# Antibody Fv mutants against an antibiotic biosynthesis monooxygenase

The target was an antibiotic biosynthesis monooxygenase from Pseudomonadota.

Target sequence: MGGGTLVIIIAGYTRAERQKRDAAVEAFAEMARRARKQEGCLDLSISSDSVDPERINIFECWRDQQAWNAWRKIAKAPRVALREAHVKLYRSDKAEEPFSRNPRRRSSSRIGNSQ

Starting Fv, numbered sequentially along each chain: VH: EVQLVESGGGLVQPGGSLRLSCAASGFTLRNYLMNWVRQAPGKGLEWVGEIFDFLYWGTTHYAESVKGRFTISRDDSKNSLYLQMNSLKTEDTAVYYCARDNVGVPSPSDKNPNEGPWGQGTTVTVSS VL: DIVMTQTPLSLSVTPGQPASISCKSSQSVLDSQGDIKLNWVLQKPGQSPQRLIYEVSKRASGVPDRFSGSGSGTDFTLKISRVEAEDVGVYYCMQSAEALTFGQGTKLEIK

This is the structural model for those sequences.
Amino acid sequence: MGGGTLVIIIAGYTRAERQKRDAAVEAFAEMARRARKQEGCLDLSISSDSVDPERINIFECWRDQQAWNAWRKIAKAPRVALREAHVKLYRSDKAEEPFSRNPRRRSSSRIGNSQ
Amino acid sequence: EVQLVESGGGLVQPGGSLRLSCAASGFTLRNYLMNWVRQAPGKGLEWVGEIFDFLYWGTTHYAESVKGRFTISRDDSKNSLYLQMNSLKTEDTAVYYCARDNVGVPSPSDKNPNEGPWGQGTTVTVSS
Amino acid sequence: DIVMTQTPLSLSVTPGQPASISCKSSQSVLDSQGDIKLNWVLQKPGQSPQRLIYEVSKRASGVPDRFSGSGSGTDFTLKISRVEAEDVGVYYCMQSAEALTFGQGTKLEIK
């Protein structure tokens, strides 16, 4: 008997008028600080895109559905006008090292996994 | 065209409950911040509460006079907004309006995304 | 809360004459993106409210050009260049920079 929990990932982007984009990103800073302190938040980032001056990148990672649901009840979003939203929820049962481990470590030592 | 239609008003005794509905057409309701506003007989407009667009998970805020008694929710499959009113008082007697804010994330198919339409209102009377 | 104060609370105007309504906010009505979220709403007798002006001076669709809004900071004005019989009703200023607050309303009547 075992229960797996699914990590919840919210990822994508939204857009704002060019002259209002950075103000919108800054308006989310207080919400982002609160989210990062929330139980079960693994990461949350709302940031300016380095290429498209209208684009705002969104990434959230939550330990499980329950943690994300608890955050949703108390998240206090800023009042901002956005033009588009391209954001999806992903569910994953695993996180893996994206690169090959270095097989050349000494027998009495090990190279740690990075993430 | 963009339309908001409230329903569910009626006569109820103090301490009772009532659920108001607001059906939206011409736009995707969950994309916008939505407000409930009320108007007591012969009085001005008073904000009741708000529900944020889907990007912020539908967080809600309420006027102090209704906090703990009223709950705003929405049903995306019906493109509808709701106001659950519990522990009603005579001072809750009013016409209730739903209204769209331009805060949110318009989709390309939404009509008039910069406008803030109001519904026609539904009347709630709290009387013994 | 941002308190919105309207003056006057009542106007009686001869048809064809101008009208002016003042609205003062207790604090800034700038939103986080730098937009001034000052609105004017008209409620005609027996009708629901309808927006006339948004972002200080922008007319809503279908609003005649005899209606104009102006102002900056915390002081705002709605003007009707020539009042017509159909303009009767109650005019509210409203801020939408945060949770909505309304002025007390200005009742416009024809004398």

The structures, and the effect of each mutation on binding, were inferred from computed predictions rather than measured.

1. For the light-chain A60D mutant, the predicted strength of binding persisted at about the starting level. Light-chain Ala60, in CDR-L2, had no consistent contact with the target, and neither did the aspartate that replaced it. Elsewhere, heavy-chain Gly104 gained a backbone-to-backbone hydrogen bond with target Val80. The added charge probably lay too far from the target to matter. The starting design remained the baseline.

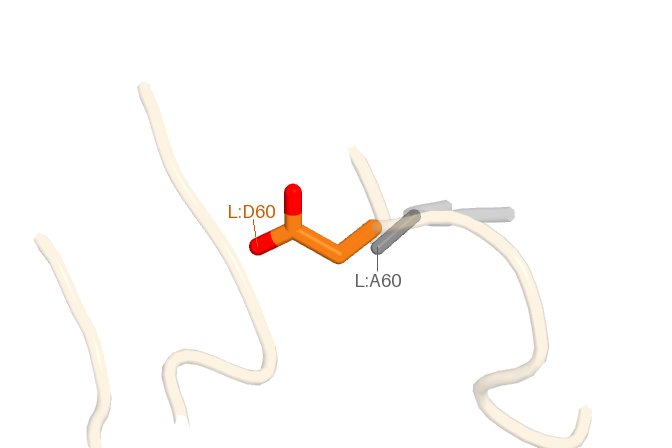
Light-chain A60D, with the old side chain in gray and the new one in orange; target residues, blue in the close-ups, were too distant to be drawn here. Here and below, any dashes link polar atoms that lie close in one sampled model; some don't hold up in repeat predictions, and the text doesn't count them.

2. For binding to the target, heavy-chain L33E was predicted to be detrimental. Heavy-chain Leu33, in CDR-H1, had only grazed target Arg79, and the mutant could not be placed reliably on the target. A glutamate beside an arginine might have seemed attractive, but this arginine already formed salt bridges with heavy-chain Glu50 and Asp101. Another carboxylate may have crowded those acids while removing useful nonpolar surface. The baseline kept its leucine.

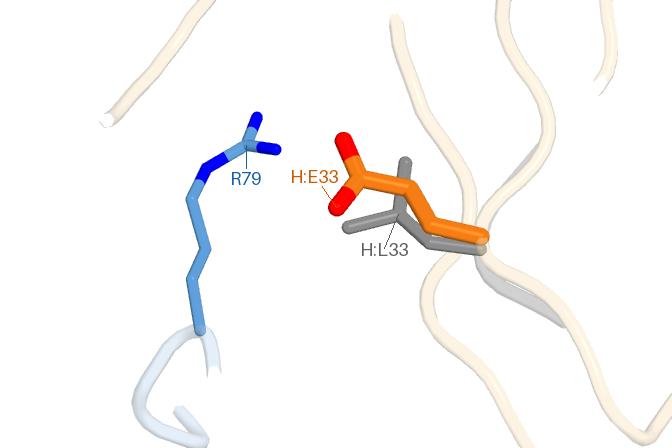
Heavy-chain L33E laid onto the baseline pose, beside target Arg79.

3. Predicted affinity after heavy-chain Y56M + light-chain Q33E was essentially unchanged. In CDR-H2, heavy-chain Met56 lay against target Phe28 and Ala77 as the tyrosine had, suggesting that this contact did not require an aromatic ring. In CDR-L1, light-chain Glu33 kept the glutamine's contact with target Val80 and its hydrogen bond to the backbone of target Ala81, but no longer rested on target Lys20 and Ala24. Elsewhere, heavy-chain Leu55 met target Val87, and heavy-chain Trp57 and Gly104 gained hydrogen bonds to target Glu60 and Val80, respectively. Gains and losses may have balanced, and neither mutation was carried forward.

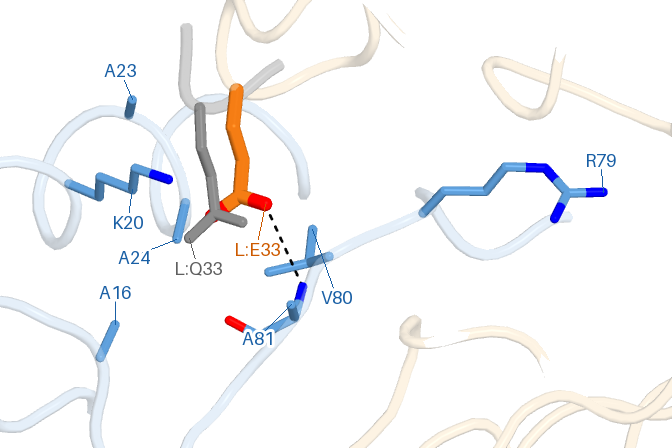
Light-chain Q33E among target residues including Lys20, Ala24, Val80 and Ala81.

4. After light-chain A99D, the modelled affinity for the target was about the same. This CDR-L3 position made only glancing contact with target Arg79, whether as alanine or as aspartate, and the new acid formed no salt bridge. Heavy-chain Thr59 gained a contact with target Arg72, and light-chain Gln33 a hydrogen bond to the backbone of target Lys20, without evident benefit. The baseline stood.

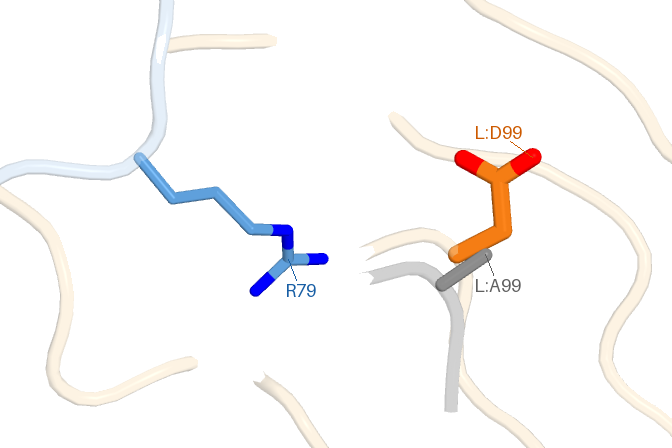
Light-chain A99D, shown with target Arg79.

5. Heavy-chain L33I + V103K, compared with the baseline, was predicted to reduce affinity for the target. Both original residues had faced target Arg79: heavy-chain Val103 packed against it from CDR-H3, and heavy-chain Leu33 brushed it. The mutant gave no dependable complex from which to read new contacts. A lysine next to that arginine could have been repelled, and the branching of isoleucine could have altered local packing, but the two effects were not separated. Both mutations were dropped.

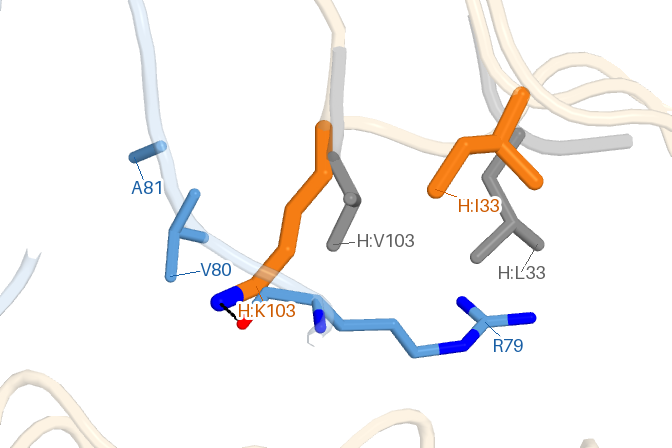
Heavy-chain L33I + V103K, with target Arg79, Val80 and Ala81.

6. For the heavy-chain V105Y mutant, the computed strength of binding shrank. Heavy-chain Val105, in CDR-H3, had nestled against target Leu82, Glu84 and Ala85, where a loop ran into a strand. With tyrosine there, the binding geometry became uncertain. A site that suited a compact aliphatic group plausibly lacked room for a phenol ring. Valine was retained.

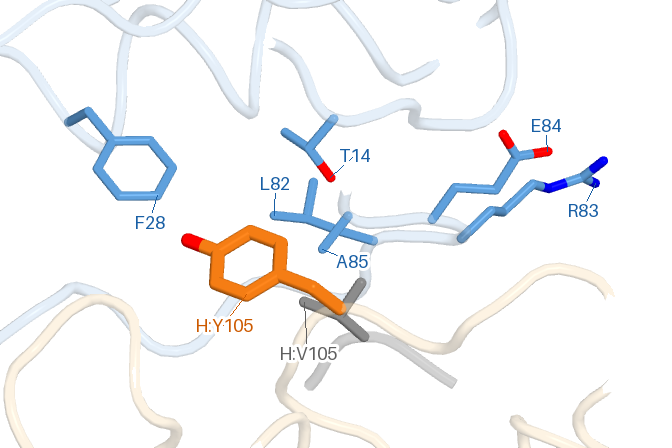
Heavy-chain V105Y, with target residues including Leu82, Glu84 and Ala85.

7. For predicted binding, heavy-chain G104A + light-chain D35N was detrimental. Heavy-chain Gly104 had joined CDR-H3 to target Leu82 through a hydrogen bond between backbones. Light-chain Asp35, in CDR-L1, had leaned on target Lys20 and formed a salt bridge with it. No trustworthy arrangement emerged for the mutant. Alanine may have restricted a backbone shape open to glycine, and asparagine lacked the charge for the salt bridge, so either mutation could have been responsible. Neither was kept.

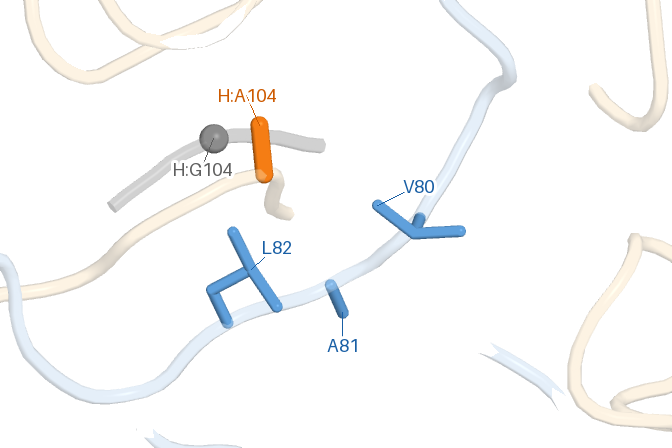
Heavy-chain G104A overlaid on the baseline pose, with target Val80, Ala81 and Leu82.

8. After heavy-chain L33H, the expected affinity for the target was lower. Leucine's contact with target Arg79 had been marginal, yet the histidine mutant had no well-defined position on the target. That small contact hardly explained the loss. Since glutamate had also fared worse, as had isoleucine within a double mutant, the shape and nonpolar character of leucine may have supported the neighbouring binder loops. The baseline was left as it was.

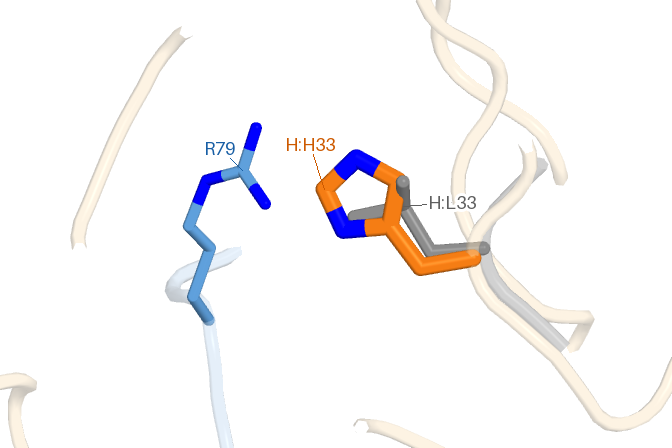
Heavy-chain L33H laid onto the baseline pose, next to target Arg79.

9. Heavy-chain W57L, compared with the baseline, was predicted to reduce affinity. Heavy-chain Trp57, in CDR-H2, had spread across target Trp68, Arg72 and Ala75, whereas the leucine mutant could not be positioned with confidence. Leucine preserved hydrophobicity but offered neither the broad, flat face of an indole nor its hydrogen-bond donor, and probably covered too little of this surface. Tryptophan stayed in the baseline.

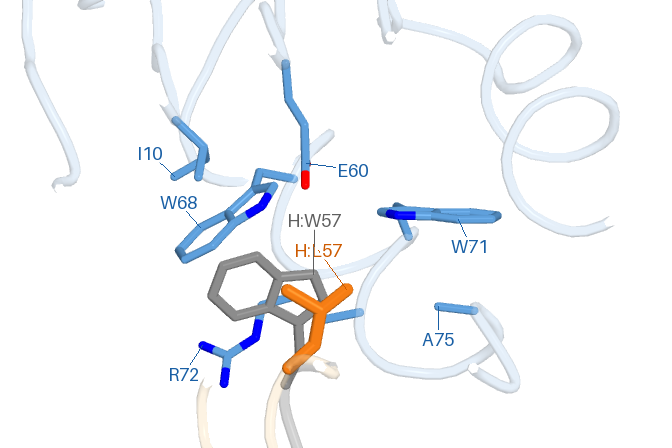
Heavy-chain W57L, with target residues including Trp68, Trp71, Arg72 and Ala75.

10. For the heavy-chain Y56G mutant, the predicted strength of binding grew. The tyrosine's contacts with target Phe28 and Ala77 disappeared, and the backbone of heavy-chain Gly56 hydrogen-bonded to target Arg72 instead. Its CDR-H2 neighbours changed partners too. Heavy-chain Phe54 reached target Phe28 and Leu82, heavy-chain Trp57 left target Trp68 and Arg72 for target Phe28, and heavy-chain Phe52 lost its contact with target Arg79. Methionine at this position had kept the tyrosine's contacts in a neutral double mutant, so the gain may have depended on removing the side chain, which freed the loop to seat other hydrophobic groups. This mutant became the baseline.

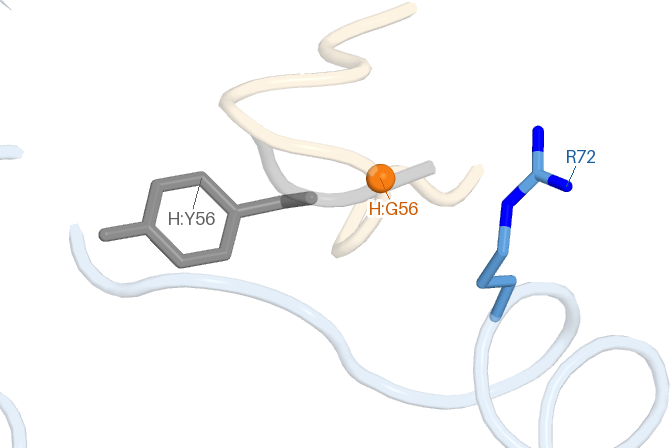
Heavy-chain Y56G with target Arg72, the previous binder laid onto the new pose.

11. For binding to the target, heavy-chain L55W was computed to be detrimental. Heavy-chain Leu55, in CDR-H2, had only skimmed target Ile58, Ala85 and Val87, while tryptophan pressed against all of these and target Thr14. Light-chain Asp35 also gained packing against target Lys20. However, heavy-chain Gly56 lost its hydrogen bond to target Arg72, and light-chain Gln33 lost its packing against target Ala81. The larger ring may have made its local contacts at the cost of shifting the rest of the interface. The mutation was not kept.

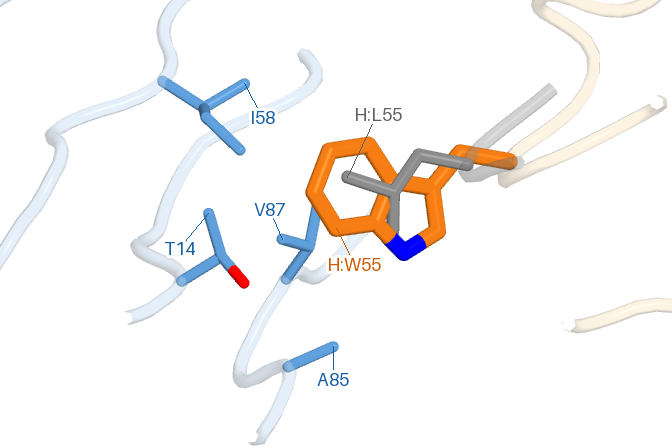
Heavy-chain L55W, with target Thr14, Ile58, Ala85 and Val87.

12. Predicted affinity after heavy-chain F54L was improved. In CDR-H2, leucine kept the phenylalanine's contacts with target Phe28 and Leu82 and added target Ala77. Nearby, the backbone of heavy-chain Gly58 gained a hydrogen bond to that of target Lys76. There were apparent costs: heavy-chain Arg30 approached the like-charged target Arg72, and packing was lost between heavy-chain Trp57 and target Ala77, heavy-chain His61 and target Lys76, and light-chain Gln33 and target Ala81. The smaller aliphatic side chain may have fitted the hydrophobic patch well enough to outweigh these. The mutation joined heavy-chain Y56G in the baseline.

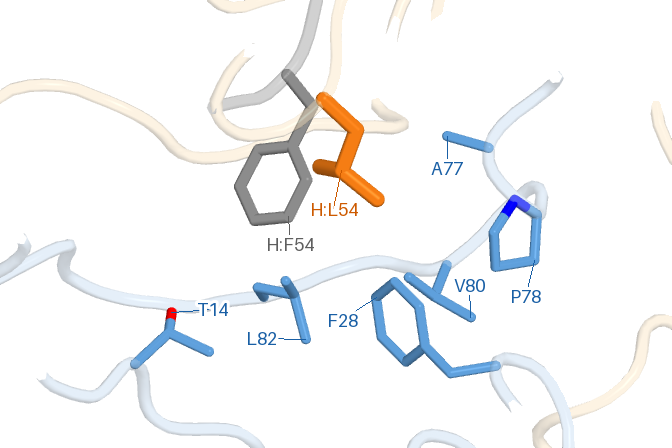
Heavy-chain F54L, with target residues including Phe28, Ala77 and Leu82.

13. After heavy-chain G56H + light-chain S32D, the modelled affinity was far lower. Heavy-chain Gly56 had supplied a backbone hydrogen bond to target Arg72, while light-chain Ser32, in CDR-L1, had lightly touched target Ala23, Ala27, Arg79 and Val80. The mutant yielded no reliable binding mode. Histidine restored bulk where its removal had helped and may have undone the CDR-H2 arrangement. Aspartate, however, also put a charge beside several nonpolar residues, so the loss could not be assigned to either mutation alone. Both were discarded.

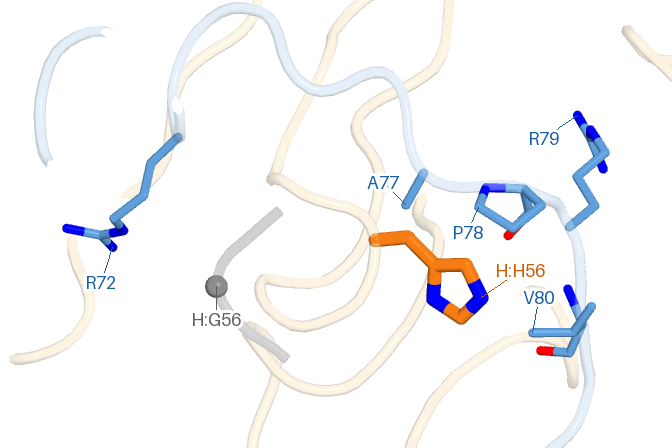
Heavy-chain G56H overlaid on the baseline pose, with target Arg72 and Ala77 through Val80.

14. Heavy-chain G58I + light-chain D35W, compared with the baseline, was predicted to enhance affinity for the target. In CDR-H2, heavy-chain Ile58 kept glycine's backbone hydrogen bonds with target Arg72 and Lys76, lost the one with target Ala75, and laid its side chain against target Arg72. In CDR-L1, light-chain Trp35 gave up the salt bridge to target Lys20 but still packed against that lysine and also reached target Glu17. The backbone of light-chain Gly34 gained a hydrogen bond to target Lys20. Meanwhile, heavy-chain Leu54 lost its contact with target Leu82, and heavy-chain Asp101 its salt bridge with target Arg79. Both new side chains may have benefited from covering the aliphatic stems of charged residues, though neither was tested alone. Both were carried forward.

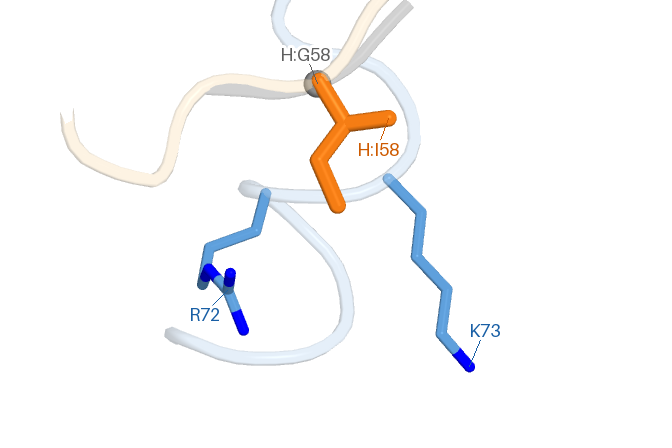
Heavy-chain G58I, with target Arg72 and Lys73.

The best design overall was mutant 14, which carried heavy-chain F54L + Y56G + G58I and light-chain D35W. It was predicted to bind far better than the starting Fv, and its interface was modelled with confidence.

Final sequence: VH: EVQLVESGGGLVQPGGSLRLSCAASGFTLRNYLMNWVRQAPGKGLEWVGEIFDLLGWITTHYAESVKGRFTISRDDSKNSLYLQMNSLKTEDTAVYYCARDNVGVPSPSDKNPNEGPWGQGTTVTVSS VL: DIVMTQTPLSLSVTPGQPASISCKSSQSVLDSQGWIKLNWVLQKPGQSPQRLIYEVSKRASGVPDRFSGSGSGTDFTLKISRVEAEDVGVYYCMQSAEALTFGQGTKLEIK

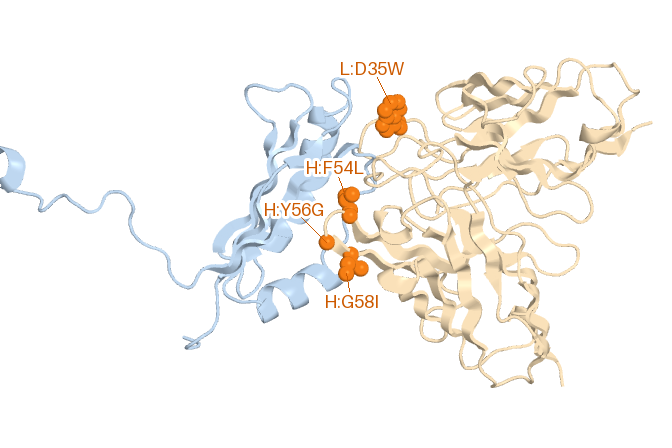
The whole final complex, with the target in pale blue, the binder in pale orange and the side chains that differed from the start as orange spheres.

The predictions favored a binder whose CDR-H2 combined one large aromatic anchor with smaller neighbours. Heavy-chain Trp57 was that anchor, lying against target Phe28, Met31, Ile46, Ile58, Trp71 and Ala75 and hydrogen-bonding to target Glu60. Around it, leucine was preferred to the aromatic alternatives at heavy-chain positions 54 and 55, and glycine did best at 56. Heavy-chain Ile58 and Thr59 hydrogen-bonded to the target backbone, while heavy-chain Asp53 paired with target Arg72.

Along the target loop from Arg79 to Leu82, the favored design kept an acid at heavy-chain position 50 and leucine at 33 for the arginine. Compact heavy-chain Val103 and Val105 flanked Gly104, whose backbone bonded to target Val80 and Leu82. Light-chain Gln33 and Glu98 added hydrogen bonds to the same loop. Light-chain Trp35 covered target Glu17 and Lys20, although its predicted benefit was seen only together with heavy-chain Ile58.

The predictions disfavored polar replacements for heavy-chain Leu33, large rings at heavy-chain positions 55 and 105, and shrinking heavy-chain Trp57 to leucine. With less certainty, because the evidence came from double mutants, they also argued against lysine at heavy-chain position 103, side chains in place of heavy-chain Gly56 or Gly104, and aspartate at light-chain position 32. Extra acids near target Arg79 brought no predicted gain. Overall, the modelled interface favored hydrophobic side chains sized to fit without disturbing the main backbone hydrogen bonds.